Fitting a helical minibinder to an exposed protein surface

How does a helix grip a stretch of strands and loops where small hydrophobic patches lie among serines and charged side chains? It has to cover the nonpolar atoms while compensating any polar group that it cuts off from water. That is the problem posed by our target, a subtilisin-like protease fibronectin type-III domain-containing protein from malvids.

Here is the target sequence, which may be one domain of that protein: MGEFTCLPNAAIGGSELNYPSFAANFRGGVQNGRLEYKRTVTNVGSLTSSYAVQVEVSKGVSVIVKPKILSFSKLGQKLSYKVTIVGKSKRSSDSSFGSLTWVSEKYRVRSPIAITWQ

And here is our starting minibinder, of 91 residues: LEEMLRFFEDIERSLMQSEFVDEEDRRQLRPFFKRFRDEVRKNGADLELMREFLRVLRTAVNSFNEDLDSLSENGSASSDSDGDAPFKPSQ

Backbone model:
């Protein structure tokens, strides 16, 4: 895959390596912002595994992930999830940092989240 | 052992009936619970196996609860029109 700075469609089932980050840039001032992302992941690890999502963000930010669990039943299986980031209106130059982690029986896969208001 | 199996069964039933669990979630939850039952049938339910499944299950349940709390705290009662820009998935 070419110019993927965030290593898109990264495989799940590896180690504690960080997966591609989420970056959101909202307009500062008067309105709440909302952005939606879709990611597709491929099972390259165990034949079967399940991952549940854990989100850590600061106040004023909501991150909603659907589905909340990814259940792989075979190698090479591709599953997709959607991430919705909602940020309450803040001043320009504000920022917020968090993470989205997929937790399995044995592994954790963490994606950093960076949110800026301009 | 039997208490843990009932616990998983109770959680499965609760999640499948929850209004905050949509069909995409159910599609992923069904194989999770099926895998749990298959592993118990095949290998018996040892403590470590139960802990591994519980870790994933607890994380998922917490995630559903966090969505519910977020909706309550964001005050649907004073519904400003959230300014949605047209979304485009980024890579």
């Amino acid at each position: 895959m070419g110019e993927f700075t965030c290593l898109p469609n990264a495989a799940i089932g590896g180690s504690e390596l960080n997966y591609p980050s989420f970056a959101a840039n909202f307009r500062g001032g008067v309105q709440n912002g909302r952005l939606e992302y879709k990611r597709t992941v491929t099972n390259v690890g165990s034949l079967t595994s399940s991952y549940a999502v854990q989100v850590e963000v600061s106040k004023g930010v909501s991150v909603i992930v659907k589905p909340k669990i990814l259940s792989f039943s075979k190698l090479g299986q591709k599953l997709s999830y959607k991430v919705t980031i909602v940020g309450k209106s803040k001043r320009s130059s504000d920022s917020s940092f968090g993470s989205l982690t997929w937790v399995s029986e044995k592994y954790r896969v963490r994606s950093p989240i960076a949110i800026t208001w301009q | 052992l039997e208490e843990m199996l009932r616990f998983f069964e109770d959680i499965e039933r609760s999640l499948m009936q929850s209004e905050f669990v949509d069909e995409e979630d159910r599609r992923q939850l069904r194989p999770f619970f099926k895998r749990f039952r298959d592993e118990v049938r095949k290998n018996g339910a040892d403590l470590e196996l139960m802990r591994e499944f519980l870790r994933v299950l607890r994380t998922a349940v917490n995630s559903f609860n966090e969505d519910l709390d977020s909706l309550s705290e964001n005050g649907s009662a004073s519904s400003d029109s959230d300014g949605d820009a047209p979304f485009k998935p980024s890579q």

Every structure and effect on binding that I describe is computed, not measured. The binder meets the target with its second and third helices, and we compare each variant with the reference, the best design so far.

We begin with Pro31Ile and Glu52Arg, whose predicted effect on binding is positive. In helix 2, position 31 rests on target Ser71 before and after. In helix 3, position 52 stays against target Glu105, but a positive side chain replaces a negative one. That may relieve repulsion, and removing proline may steady helix 2, though we cannot divide the credit. The binder shifts on the target, and both substitutions enter the reference.

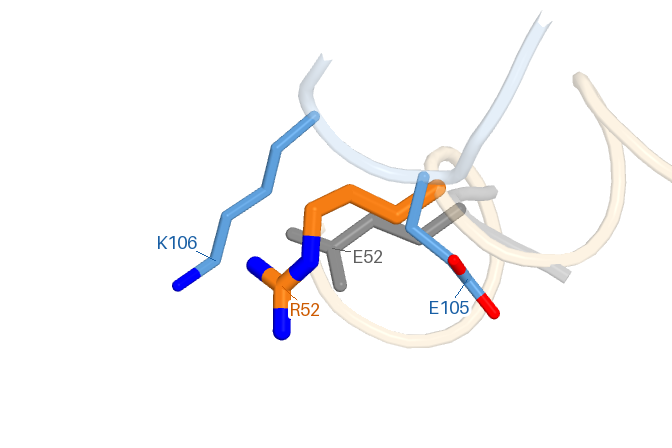
Glu52Arg, with the old side chain in gray, the new one in orange, and target Glu105 and Lys106 in blue. Dashes in these pictures mark polar contacts in a single prediction; the text follows the consensus of the predictions, so the two can differ.

The binder bearing Gln28Met, Arg35Asn and Glu66Arg is predicted to stick better than the reference. Met28 gives up glutamine's side-chain hydrogen bond to target Ser71 but keeps the backbone one, and reaches target Leu70 and Leu79, suitable company for a nonpolar chain. Asn35 trades arginine's hydrogen bonds and its salt bridge with target Glu105 for a hydrogen bond to the backbone of target Phe72. Arg66 settles against target Val55, which glutamate only grazed. All three go forward together.

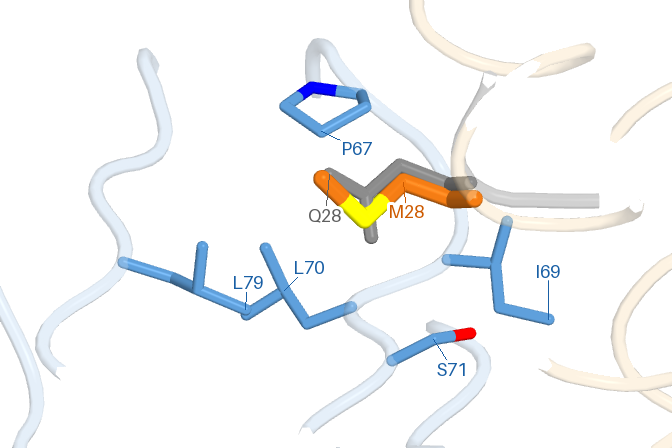
Gln28Met beside target Pro67, Ile69, Leu70, Ser71 and Leu79.

If the binder takes on Asp25Glu and Met28Ala, its modelled engagement with the target is preserved. Ala28 loses the target leucines but keeps its backbone hydrogen bond, while the longer Glu25 gains a salt bridge to target Lys66. Gain and loss may cancel, and the reference stands.

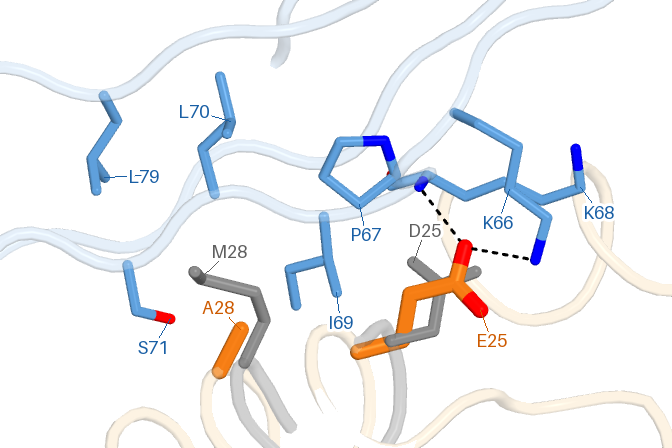
Asp25Glu and Met28Ala with target Lys66 through Ser71 and Leu79.

When you put Ala60Ile and Asp82Ala into the binder, predicted affinity holds. In helix 3, Ala60 hardly reaches target Ala52, whereas isoleucine meets both that residue and target Ile69. However, the binder moves, and its Phe32 and Asn35 lose contacts, perhaps offsetting the gain. Loop position 82 has no lasting contact either way. We keep neither substitution.

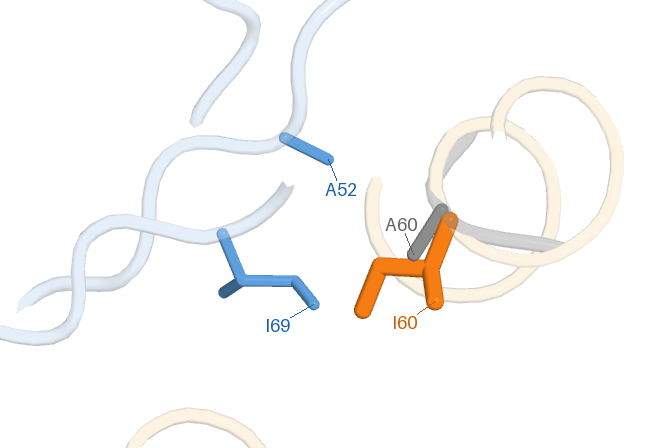
Ala60Ile with target Ala52 and Ile69.

Now Asp25Gln, Arg66Gln and Asp82Ser: a predicted impairment. Gln25 keeps aspartate's contacts but has no charge to offer nearby target Lys68. Gln66 hydrogen-bonds to the backbone of target Val55 instead of leaning on that residue, position 82 stays free, and binder Asn35 loses its hydrogen bond. The lost charges may matter, but no single cause is isolated, and the reference stays.

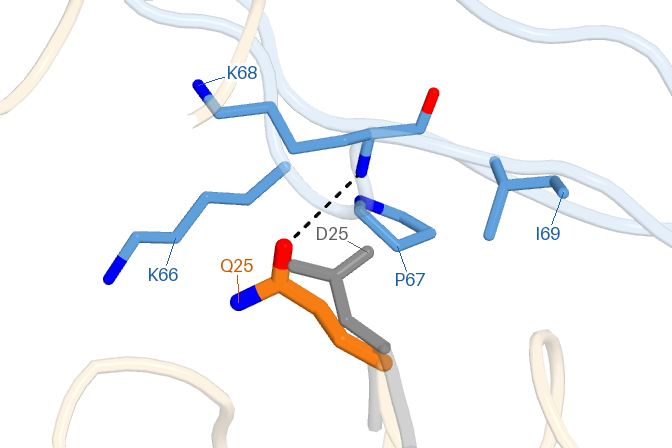
Asp25Gln beside target Lys66, Pro67, Lys68 and Ile69.

The computed effect of Asp84Tyr on binding is neutral. Neither side chain at this loop position holds a contact with the target, and we retain aspartate.

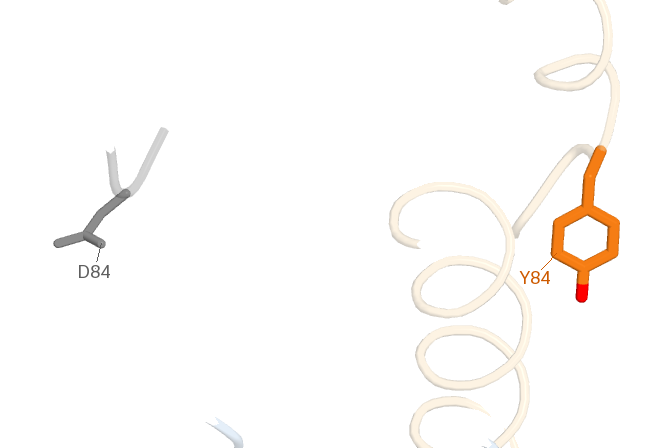
Asp84Tyr, with the old binder overlaid on the new pose and no target residue near enough to draw.

The variant bearing Ala60Phe is expected to hold the target more tightly than the reference. Where alanine only brushed target Ala52, the ring lies against target Lys68 and Ile69. As the binder resettles, its Asp25 gains a salt bridge to that lysine and its Ser63 leaves it. A broad ring plausibly suits the lysine's hydrocarbon stem while leaving the charged tip available. This becomes our reference.

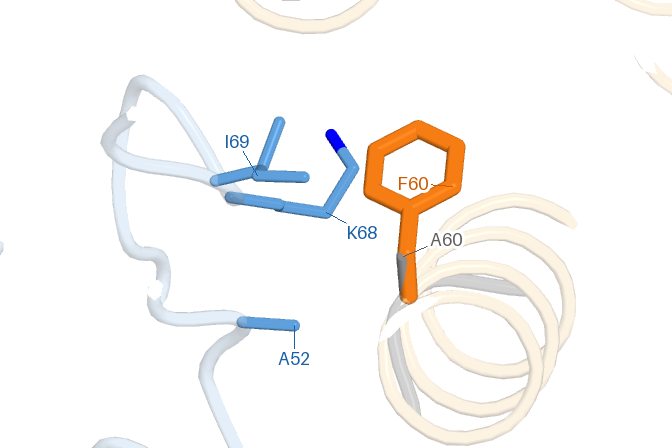
Ala60Phe with target Ala52, Lys68 and Ile69.

If the binder takes on Val56Ile and Thr59Ile, both in helix 3, its engagement is predicted to suffer. Position 56 keeps target Ser104 but loses Ser50 and Glu105, while position 59 adds target Gln54 to Ala52 and Val103. The binder shifts and its Asp25 salt bridge breaks, suggesting that the added bulk disturbs the fit. We set the pair aside.

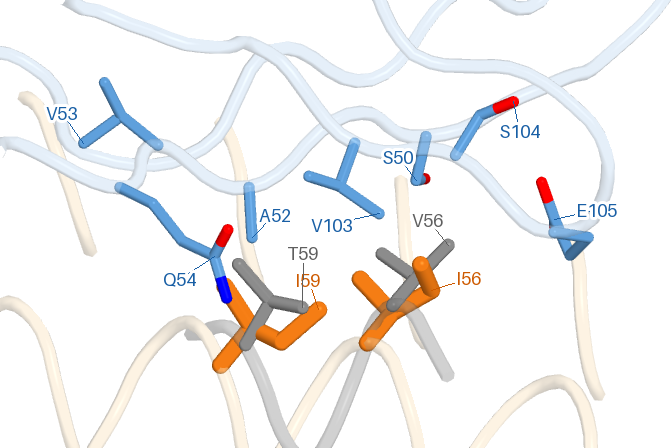
Val56Ile and Thr59Ile with target Ser50, Ala52, Gln54, Val103, Ser104 and Glu105.

When you introduce Arg55Ala and Asp67Thr, computed affinity falls. In the reference, Arg55 lies on target Val103 and hydrogen-bonds to the backbone of target Ser104 and Tyr107, while Asp67 forms a salt bridge with target Lys68. Neither replacement maintains any contact. Escaping the like charge of target Arg108, close to position 55, apparently cannot repay the combined loss, so the reference is unchanged.

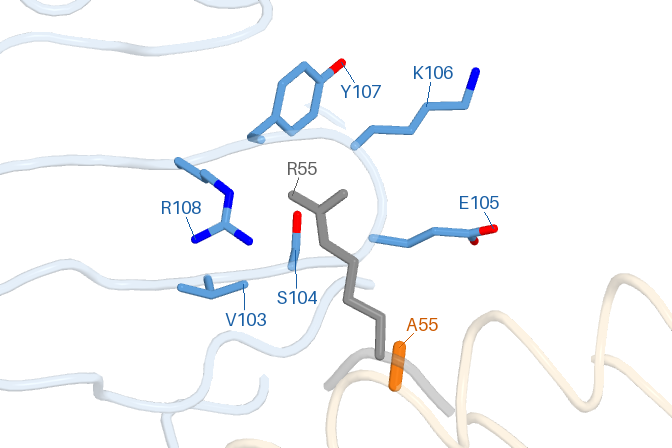
Arg55Ala beside target Val103 through Arg108.

Take Val56Ile alone: a probable impairment, by the prediction. Isoleucine touches target Ser50, Ser104 and Glu105 just as valine does, although binder Arg52 parts from target Lys106. Crowding is possible, but the contacts do not clearly explain the result. Valine stays.

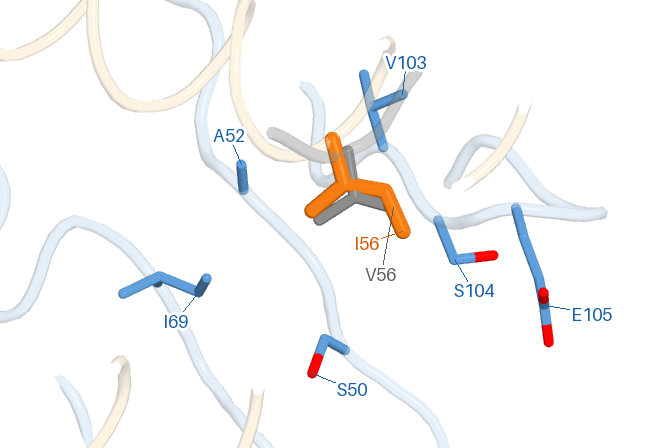
Val56Ile among target Ser50, Ala52, Ile69, Val103, Ser104 and Glu105.

The effect of Asn74Glu on modelled binding is neutral. This part of helix 3 makes no persistent contact with either side chain, and we leave the reference alone.

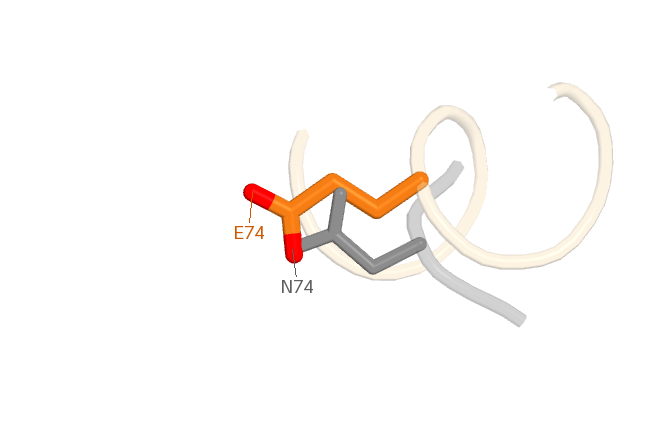
Asn74Glu, with no target residue close enough to show.

The binder bearing only Thr59Ile is predicted to stick less well than the reference. Both side chains touch target Ala52 and Val103, seemingly good partners for isoleucine. Yet the binder moves: its Asp25 loses the salt bridge, its Arg52 leaves target Lys106, and its Arg55 leaves target Val103. The larger residue may lever these contacts apart, and we keep threonine.

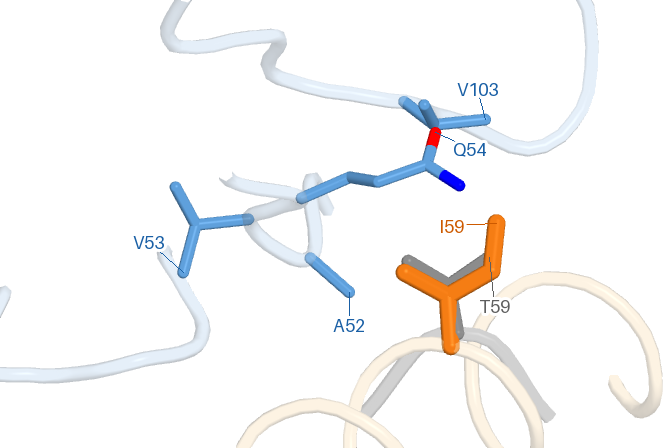
Thr59Ile with target Ala52, Val53, Gln54 and Val103.

If the binder adopts Met28Gln and Phe53Arg, its expected engagement is impaired. Gln28 recovers a hydrogen bond to the backbone of target Ser71 but loses target Leu70 and Leu79. Arg53 stays against target Glu105 and adds a salt bridge. These polar gains may not cover the cost of shedding water and losing nonpolar contact. Neither is carried forward.

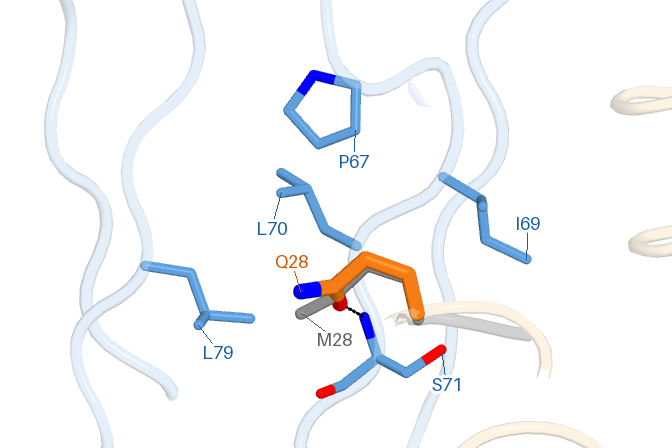
Met28Gln beside target Pro67, Ile69, Leu70, Ser71 and Leu79.

When you put Phe60Met into the binder, predicted affinity falls steeply. Methionine keeps target Ile69 but loses Lys68; binder Ser63 returns to that lysine, and the Asp25 salt bridge disappears. This suggests that the ring helps organize the lysine's surroundings. Alanine and isoleucine lack those lysine contacts too, however, so the size of the drop is not fully explained. Phenylalanine remains.

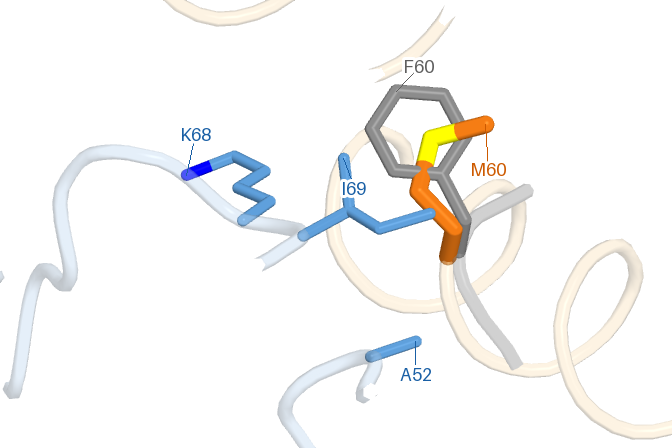
Phe60Met with target Ala52, Lys68 and Ile69.

Next, Phe64Ser with Ser70Ile: a predicted wash. Ser64 all but loses the contact that phenylalanine makes with target Lys68. Farther along helix 3, Ile70 finds target Ser62 and Ile64, where serine had no stable partner. One patch may replace the other, and the reference stands.

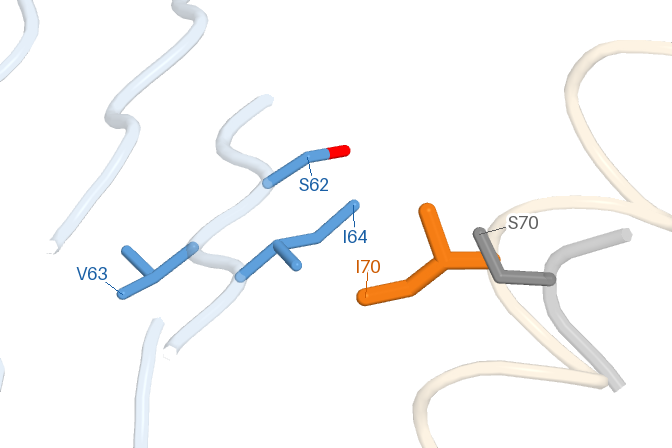
Ser70Ile with target Ser62, Val63 and Ile64.

The computed effect of Asp46Thr, Phe53Leu and Asp69Arg on binding is negative. Leu53 touches target Glu105 as phenylalanine does, and binder positions 46, in a loop, and 69, in helix 3, have no sustained contact before or after. The contacts offer no explanation, and we drop this variant.

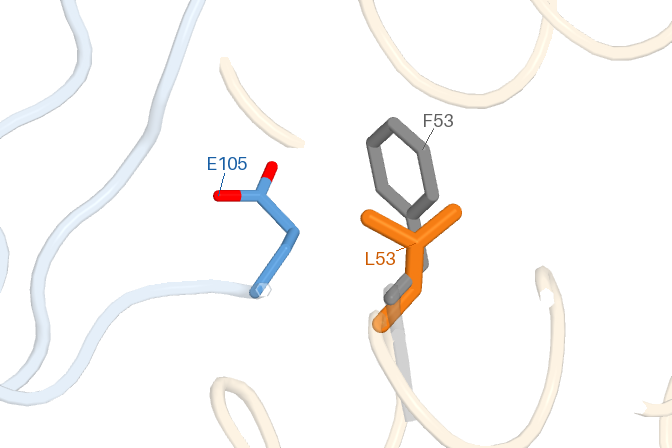
Phe53Leu beside target Glu105.

Our best design therefore carries Gln28Met, Pro31Ile, Arg35Asn, Glu52Arg, Ala60Phe and Glu66Arg. It is predicted to bind far better than the start, and its interface is modelled with confidence.

Its sequence is: LEEMLRFFEDIERSLMQSEFVDEEDRRMLRIFFKNFRDEVRKNGADLELMRRFLRVLRTFVNSFNRDLDSLSENGSASSDSDGDAPFKPSQ

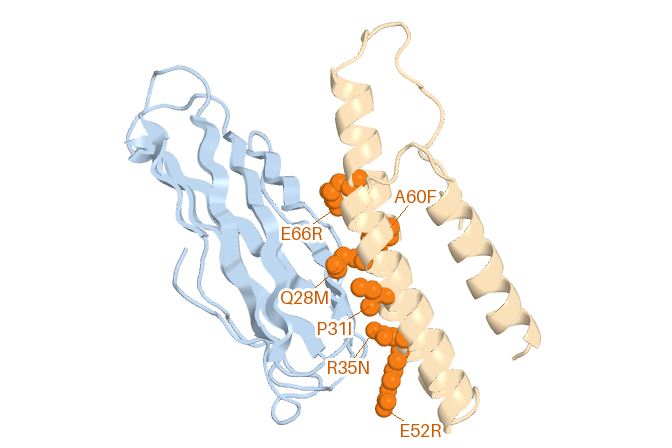
The final complex, with the target pale blue, the binder pale orange, and side chains that differ from the start as orange spheres.

So what does this target want? The predictions most clearly favor phenylalanine at binder position 60, across target Lys68 and Ile69, with acids at binder positions 25 and 67 pairing with the lysine. On evidence from grouped substitutions, they also favor a binder with Met28 against the target leucines, Ile31 and Asn35 along helix 2, Arg52 and Phe53 beside target Glu105, and Arg55 reaching the target backbone. Binder Arg66 comes along without a clear role in the final interface, and the substitutions at binder positions 74 and 84 make no evident difference.

They favor keeping the binder's Val56 and Thr59 compact, and argue against isoleucine at either position, methionine at 60, or removing Arg55 and Asp67 together. Extra bulk appears to pay here when it reaches new surface while letting the neighboring polar contacts survive.